Engineer: The target is COP-associated protein, a copper ion-binding protein from Actinomycetota: MSTTTATVTGMTCGCCVNKVRDKVGALPGVTDVAVDLDSGTVTVDGAPVERQALADAVAAAGFALAD

The starting antibody Fv, numbered sequentially along each chain, is: VH: EVQLVESGGGLVQPGGSLRLSCAASGFTISNYRMHWVRQAPGKGLEWVASINVRLDVISYADSVKGRFTISADTSKNTAYLQMNSLRAEDTAVYYCARQDRGLSSRTGEPTTFLGYWGQGTLVTVSS VL: DIQMTQSPSSLSASVGDRVTITCRASQSVEDWLAWYQQKPGKAPKLLIYSADSLESGVPSRFSGSRSGTDFTLTISSLQPEDFATYYCQQSFYDPYTFGQGTKVEIK

In silico complex, binder last:
Amino acid sequence: MSTTTATVTGMTCGCCVNKVRDKVGALPGVTDVAVDLDSGTVTVDGAPVERQALADAVAAAGFALAD
Amino acid sequence: EVQLVESGGGLVQPGGSLRLSCAASGFTISNYRMHWVRQAPGKGLEWVASINVRLDVISYADSVKGRFTISADTSKNTAYLQMNSLRAEDTAVYYCARQDRGLSSRTGEPTTFLGYWGQGTLVTVSS
Amino acid sequence: DIQMTQSPSSLSASVGDRVTITCRASQSVEDWLAWYQQKPGKAPKLLIYSADSLESGVPSRFSGSRSGTDFTLTISSLQPEDFATYYCQQSFYDPYTFGQGTKVEIK
Repeated sequence: MSTTTATVTGMTCGCCVNKVRDKVGALPGVTDVAVDLDSGTVTVDGAPVERQALADAVAAAGFALAD
Repeated sequence: EVQLVESGGGLVQPGGSLRLSCAASGFTISNYRMHWVRQAPGKGLEWVASINVRLDVISYADSVKGRFTISADTSKNTAYLQMNSLRAEDTAVYYCARQDRGLSSRTGEPTTFLGYWGQGTLVTVSS
Repeated sequence: DIQMTQSPSSLSASVGDRVTITCRASQSVEDWLAWYQQKPGKAPKLLIYSADSLESGVPSRFSGSRSGTDFTLTISSLQPEDFATYYCQQSFYDPYTFGQGTKVEIK
């Protein structure tokens, strides 16, 4: 369908990656989430995701969008 | 060729301060997480601090929190460790290291590890 | 903090021996485990990443494996240049932690 990318700040380890993947992956219509710890890049495939919904999911994981 | 060169170590009295430098070449530090790891004489490795340079995401070991500050200057391609209120137990060789990533053969997902290390700089805290 | 417990603390073996070093994590670190080799007076060198993946340029006699929270570094046929201390390290939880090290001596 579509691909959304965003930058997440605050991640330091594998546990952080899992938390972000889990929360973002639970958003309606999301089919895949890839998280890169070093760049902070989160790639979301599936239905288009509103930026506020993405920001809320990332915040629920304990982090923040940088962009 | 990736190289990391630490400097700034030396002899210092308890309560004193030192600033360590980690000059990087062969890569741009703003694309990586940089680490400090120390090793007391005859002892094992102890992780000290890390910084994701671009995102300014920093983490410290509890043993140094409040006393040490990790930073980077991207214009000089150099990471730093400012060490204040030094104690005898801070005596160690201090290494800087670059975090790299590689794929798990089981899952295909990346993990991270310390792929490149400098040769270290000795800090001795003694009266 | 995650405790990484290595065993043995040291060992002595002959050239050609199969050497096994273990590292146990106090809770799951998934595959976020690396093995490093450190020779006297030198910086550590990466051997194995992601629990079982061999770093480029590392001899094939080195291998890693994982069973749950137990990780194993194996040297299939010990060589004189393998005299070193070996460390495991997890990067799944902050703070990152190392095992206490295993010193390998060649008889």

Analyst: Every structure and outcome here is computed, and none has been confirmed by experiment.

Engineer: I'm deciding whether to order heavy N52T with heavy V57R. Does it bind better or worse than the starting design?

Analyst: Far worse; predicted binding drops sharply. Heavy N52 hydrogen-bonds to the backbone of target D38, and heavy V57 rests against target T9 and G10. The variant has no reliable pose. Threonine may be too short, or arginine too bulky, but their effects can't be separated.

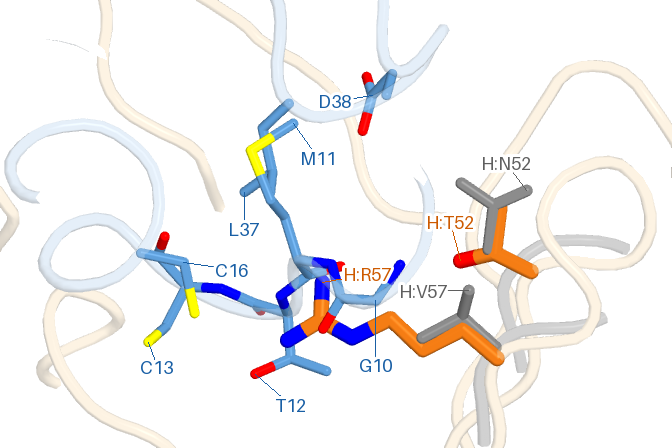
Heavy N52T and V57R overlaid on the earlier pose near target G10 and D38, with old side chains gray, new ones orange and target residues blue. The close-ups each come from a single predicted structure, whose polar contacts are dashed; the text follows the consensus of the predictions, so the two can differ.

Engineer: Does light E30M with light Y96A strengthen binding?

Analyst: No, predicted binding gets much weaker. Light E30 hydrogen-bonds to target N18, while light Y96 bonds to the target's T12 backbone and lies against C13. Methionine and alanine lack those polar groups, which may explain why no dependable pose emerges.

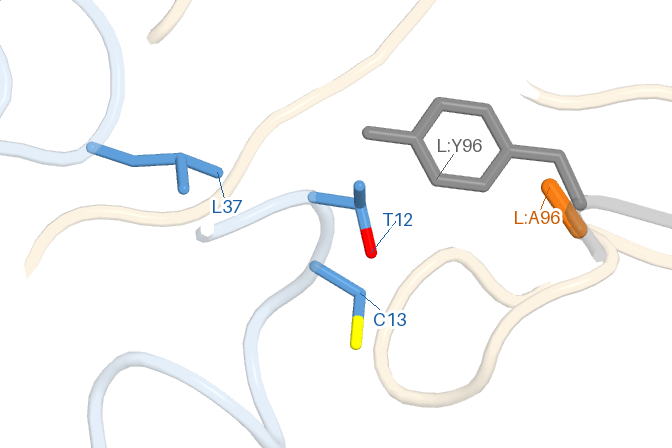
Light Y96A beside target T12, C13 and L37.

Engineer: Is binding diminished with heavy T112F and light D94T?

Analyst: Yes, greatly diminished in the prediction. Heavy T112 touches target L37, and light D94 hydrogen-bonds to target T12. The variant can't be placed with confidence; the large ring may crowd L37, or losing the carboxylate may matter.

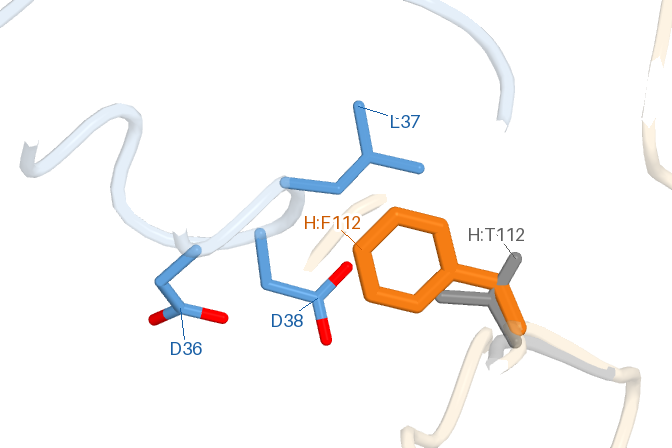
Heavy T112F overlaid on the earlier pose near target D36, L37 and D38.

Engineer: Is heavy R33T with light S91M an improvement or a regression?

Analyst: A large predicted regression, with no trustworthy pose. Heavy R33 reaches the target's M11 backbone and rests on T12, a span threonine probably can't cover. Light S91 bonds backbone to backbone with target G14, where methionine may not have room.

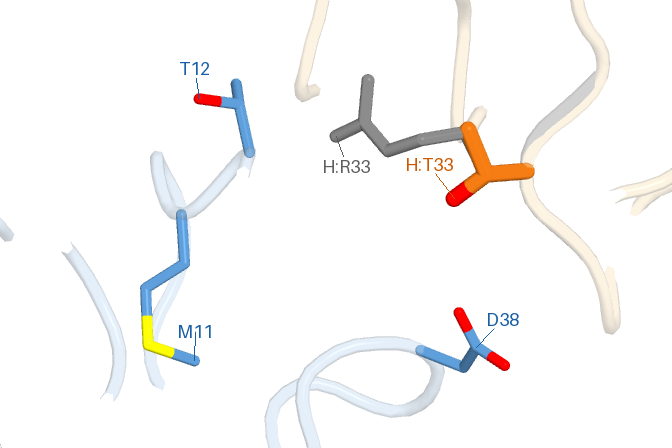
Heavy R33T overlaid on the earlier pose near target M11, T12 and D38.

Engineer: In what direction, if any, would heavy S59D, light W32F and light Y96S move binding?

Analyst: Steeply downward, by prediction, leaving the pose uncertain. Heavy S59 only grazes target T12, but light W32 covers target G14 and L37, and light Y96 engages T12 and C13. Shrinking both aromatics plausibly removes too much surface.

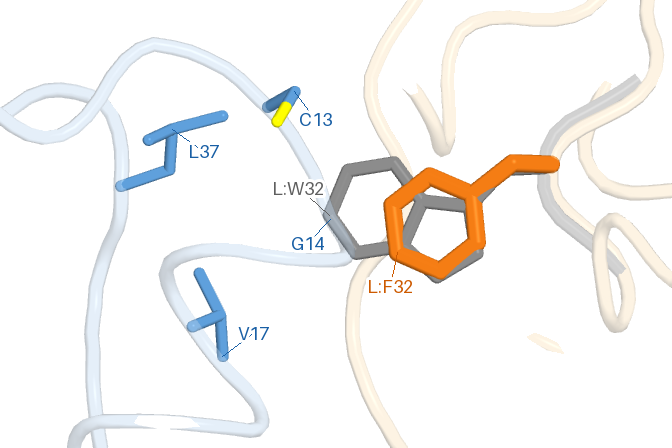
Light W32F overlaid on the earlier pose near target C13, G14, V17 and L37.

Engineer: Should heavy L55H with light S91K bind worse than the running best?

Analyst: Yes, it is expected to be far worse, and no pose is convincing. Heavy L55 brushes the target around T9 and S39. Light S91 again becomes a long residue, so crowding near target G14 is possible, though histidine could also be responsible.

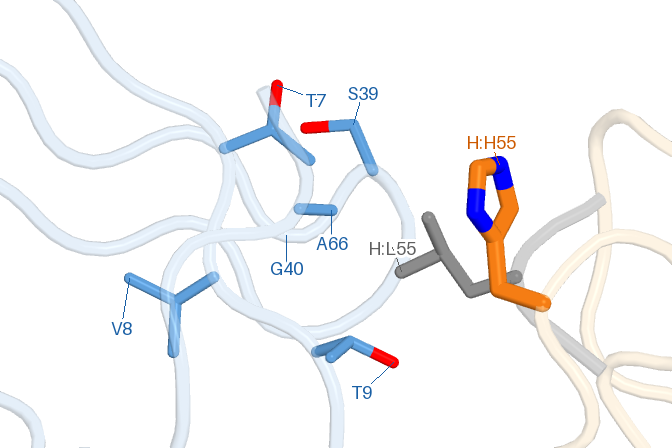
Heavy L55H overlaid on the earlier pose near target T9, S39 and G40.

Engineer: Would heavy I29L, N52H and D100G together bind better or worse?

Analyst: Better; predicted binding improves, making this the running best. Heavy H52 gives up the bond to target D38, heavy G100 loses a faint contact there, and heavy 29 stays clear of the target. Heavy L55 gains a backbone bond with target G10 and packs against S39. Heavy R33 moves its bond from target M11 to T12, and light D94 loses its bond to T12. Removing an acid near D38 might ease repulsion, but no substitution is isolated.

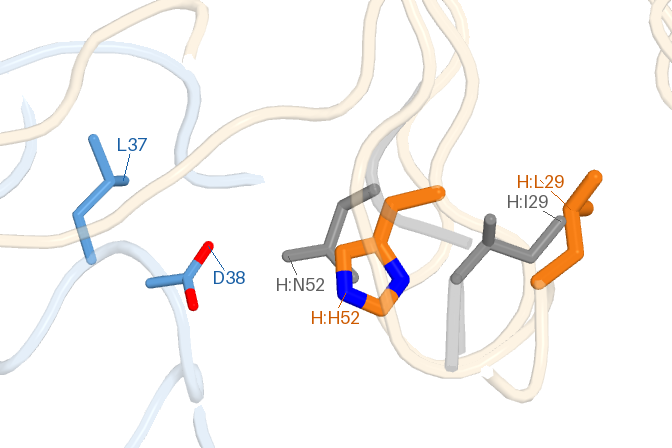
Heavy N52H and I29L, with target L37 and D38.

Engineer: Does heavy E109L with heavy T112V strengthen binding?

Analyst: Yes, predicted binding strengthens, and both carry forward. Heavy 109 loses its salt bridge to target R21, and the leucine finds no stable contact, so that bridge appears dispensable. Heavy V112 still meets target L37. Swapping threonine's hydroxyl for a methyl may suit that nonpolar neighbour without adding phenylalanine's bulk.

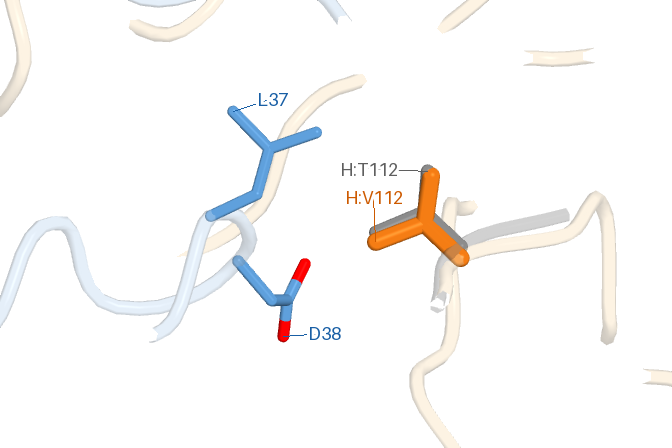
Heavy T112V beside target L37 and D38.

Engineer: Is binding diminished with heavy R33L and V57W?

Analyst: Yes, severely in the model, which offers no reliable pose. Leucine can't replace heavy R33's side-chain bond to the target's T12 backbone, and tryptophan may be too large where heavy V57 meets target G10.

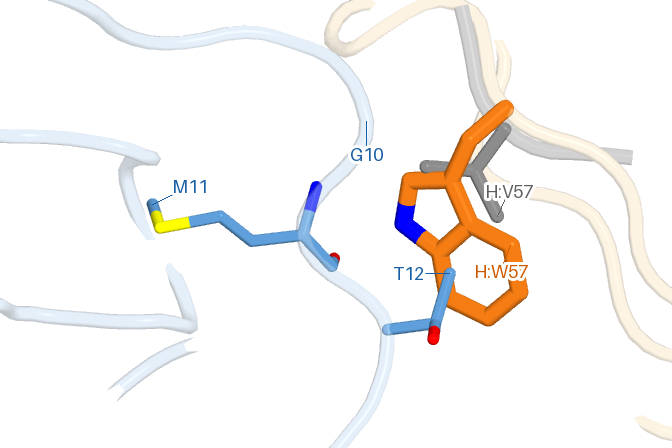
Heavy V57W beside target G10, M11 and T12.

Engineer: Improvement or regression for heavy V57N, light F92Y and light D94N?

Analyst: A large predicted regression. Heavy N57 adds a bond to the target's G10 backbone. Light Y92 keeps its backbone bonds to target G14 and C15, but hydrogen-bonds to N18 instead of packing against it. Light N94 loosens from target T12, heavy L55 leaves G40, and heavy R33 switches from T12 to M11. The new bonds may not repay the lost packing and the cost of displacing water.

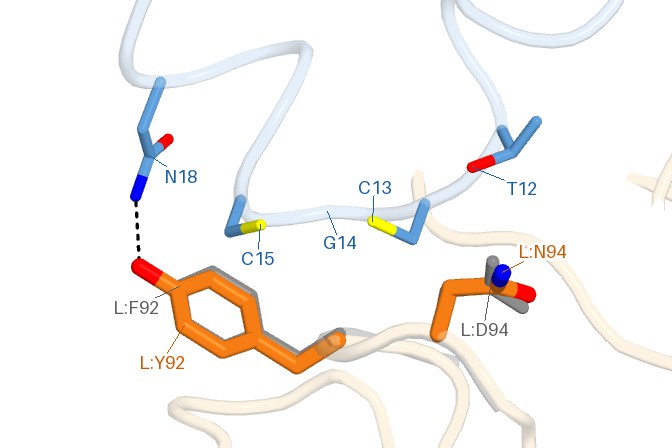
Light F92Y and D94N beside target T12, G14, C15 and N18.

Engineer: Which way would heavy L55M with light F92L move binding?

Analyst: Far downward in the prediction, with no settled pose. Heavy L55 fits against target S39 and G40, and light F92 spreads over G14, C15 and N18. Both replacements remain hydrophobic, suggesting that shape matters at one or both sites.

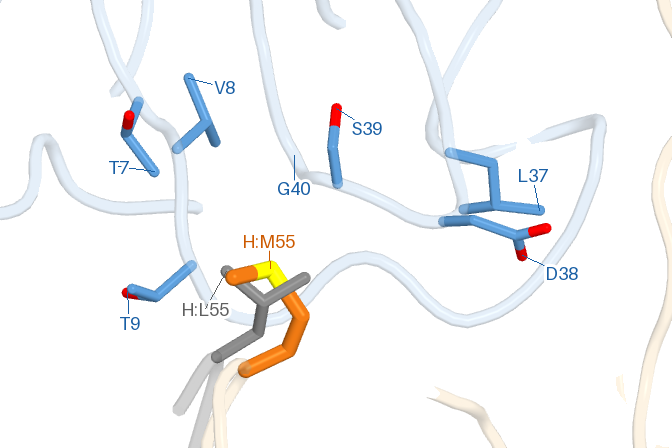
Heavy L55M near target T9, S39 and G40.

Engineer: Should heavy N31D with light E55Q bind worse than the running best?

Analyst: No, it is predicted to bind better and becomes the running best. Neither position holds a steady target contact before or after. Heavy V112 gains packing against target D38, but the contacts don't explain how.

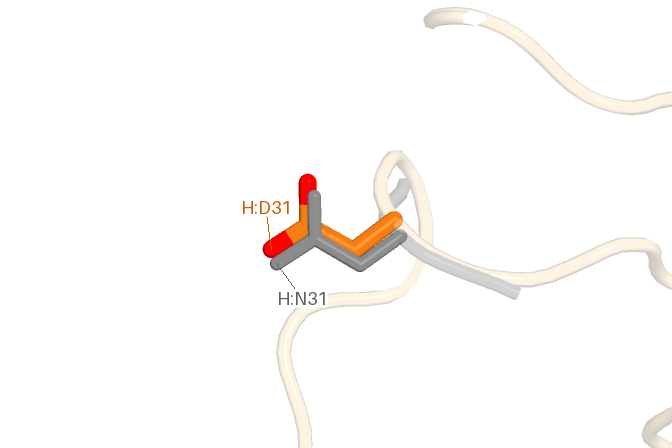
Heavy N31D, with no target residue close enough to be drawn.

Engineer: If I order heavy L55I, heavy V57T and light E30D, should I expect better or worse binding?

Analyst: Far worse, according to the prediction. Heavy I55 keeps target G40 but loses S39 and the G10 backbone bond, while heavy T57 still touches G10. Light D30 loses target N18, probably because it is shorter. Heavy R33's bond to target T12 goes, as does heavy R101 and P110 packing on D36. New bonds from heavy H52 to target D38 and light D94 to T12 apparently don't compensate.

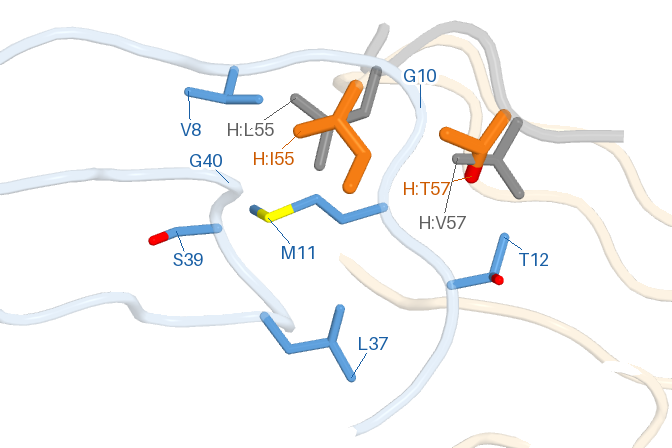
Heavy L55I and V57T near target G10, S39 and G40.

Engineer: Does heavy R33T with light F92Y strengthen binding?

Analyst: No, modelled binding is much weaker. Heavy T33 loses target T12 and only skims D38, and light Y92 again trades packing on target N18 for a hydrogen bond. Heavy H52 gains a bond to target D38, but heavy L55 loses its G10 bond, and heavy P110 and V112 lose packing on D36 and D38. The loosening seems to spread beyond the substituted sites.

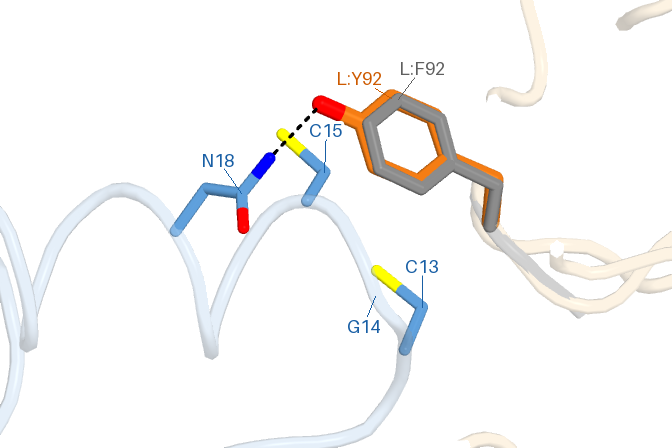
Light F92Y beside target G14, C15 and N18.

Engineer: Is binding diminished with light F92V and Y93W?

Analyst: Yes, predicted binding falls greatly, and the pose is unresolved. Light F92 and Y93 both lie against target C15. Valine probably covers too little, and tryptophan may fit differently from tyrosine.

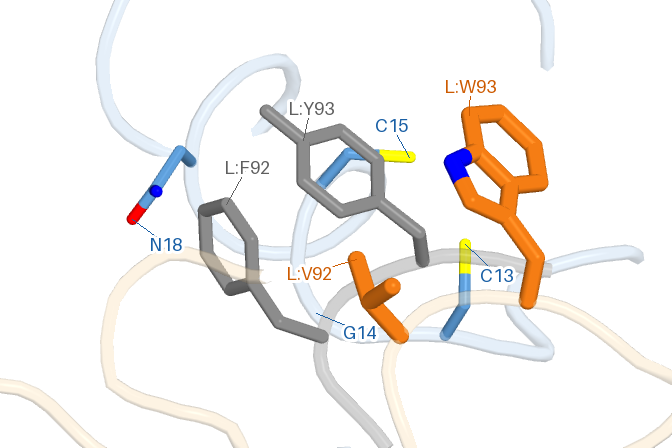
Light F92V and Y93W near target G14, C15 and N18.

Engineer: Is heavy R54K with heavy L114F an improvement or a regression?

Analyst: A predicted improvement, so both are kept. Heavy 54 loses its glancing contacts with target T9 and S39, and heavy 114 has no steady contact either way. Heavy R33 leaves target T12 to bond with the M11 and L37 backbones and pack against L37, while heavy R101 loses packing on D36. The benefit is probably indirect.

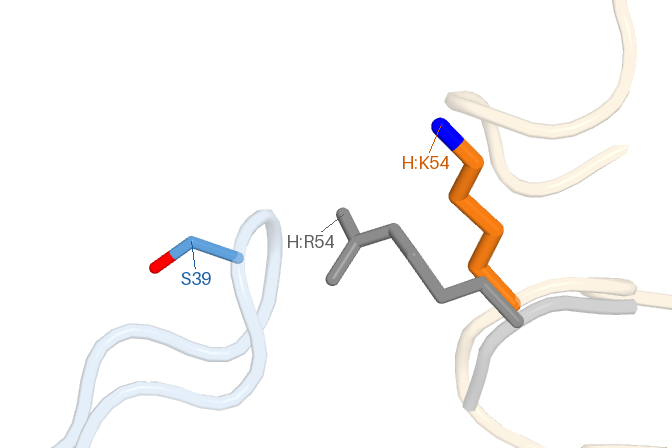
Heavy R54K near target S39.

Engineer: Which design is best overall?

Analyst: That one, with a confident modelled interface and far better predicted binding than the start. It carries heavy I29L, N31D, N52H, R54K, D100G, E109L, T112V and L114F, plus light E55Q: VH: EVQLVESGGGLVQPGGSLRLSCAASGFTLSDYRMHWVRQAPGKGLEWVASIHVKLDVISYADSVKGRFTISADTSKNTAYLQMNSLRAEDTAVYYCARQGRGLSSRTGLPTVFFGYWGQGTLVTVSS VL: DIQMTQSPSSLSASVGDRVTITCRASQSVEDWLAWYQQKPGKAPKLLIYSADSLQSGVPSRFSGSRSGTDFTLTISSLQPEDFATYYCQQSFYDPYTFGQGTKVEIK

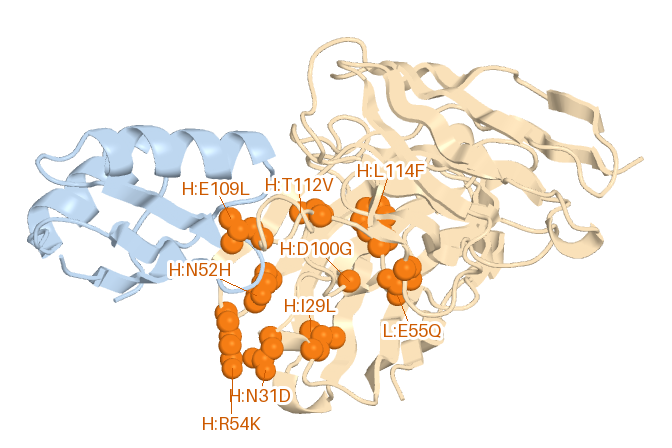
The final complex, with the target pale blue, the binder pale orange and side chains that differ from the start as orange spheres.

Engineer: What does this target want from a binder?

Analyst: The predictions favor aromatic cover and backbone hydrogen bonds along target T12 to N18. Light W32, F92 and Y93 supply the cover, small light S91 and F92 bond through their backbones, light D94 and Y96 bond to T12, and light E30 reaches N18.

On the heavy chain, they favor long R33 reaching the target's M11 and L37 backbones, leucine at 55 and compact valine at 57 around target G10, and polar Q99 bonding to D38. Nonpolar heavy L109 and P110 finish against target V35, D36 and D38, and heavy 112 appears to suit valine.

They disfavor variants that shorten heavy R33, replace light F92, shrink light W32 or Y96, or add bulk at heavy 57, heavy 112 or light 91. Since substitutions always come in groups, each preference is an inference. Extra hydrogen bonds alone don't ensure a predicted gain; the gains come with the central aromatics and heavy R33 intact and the residues around them adjusted.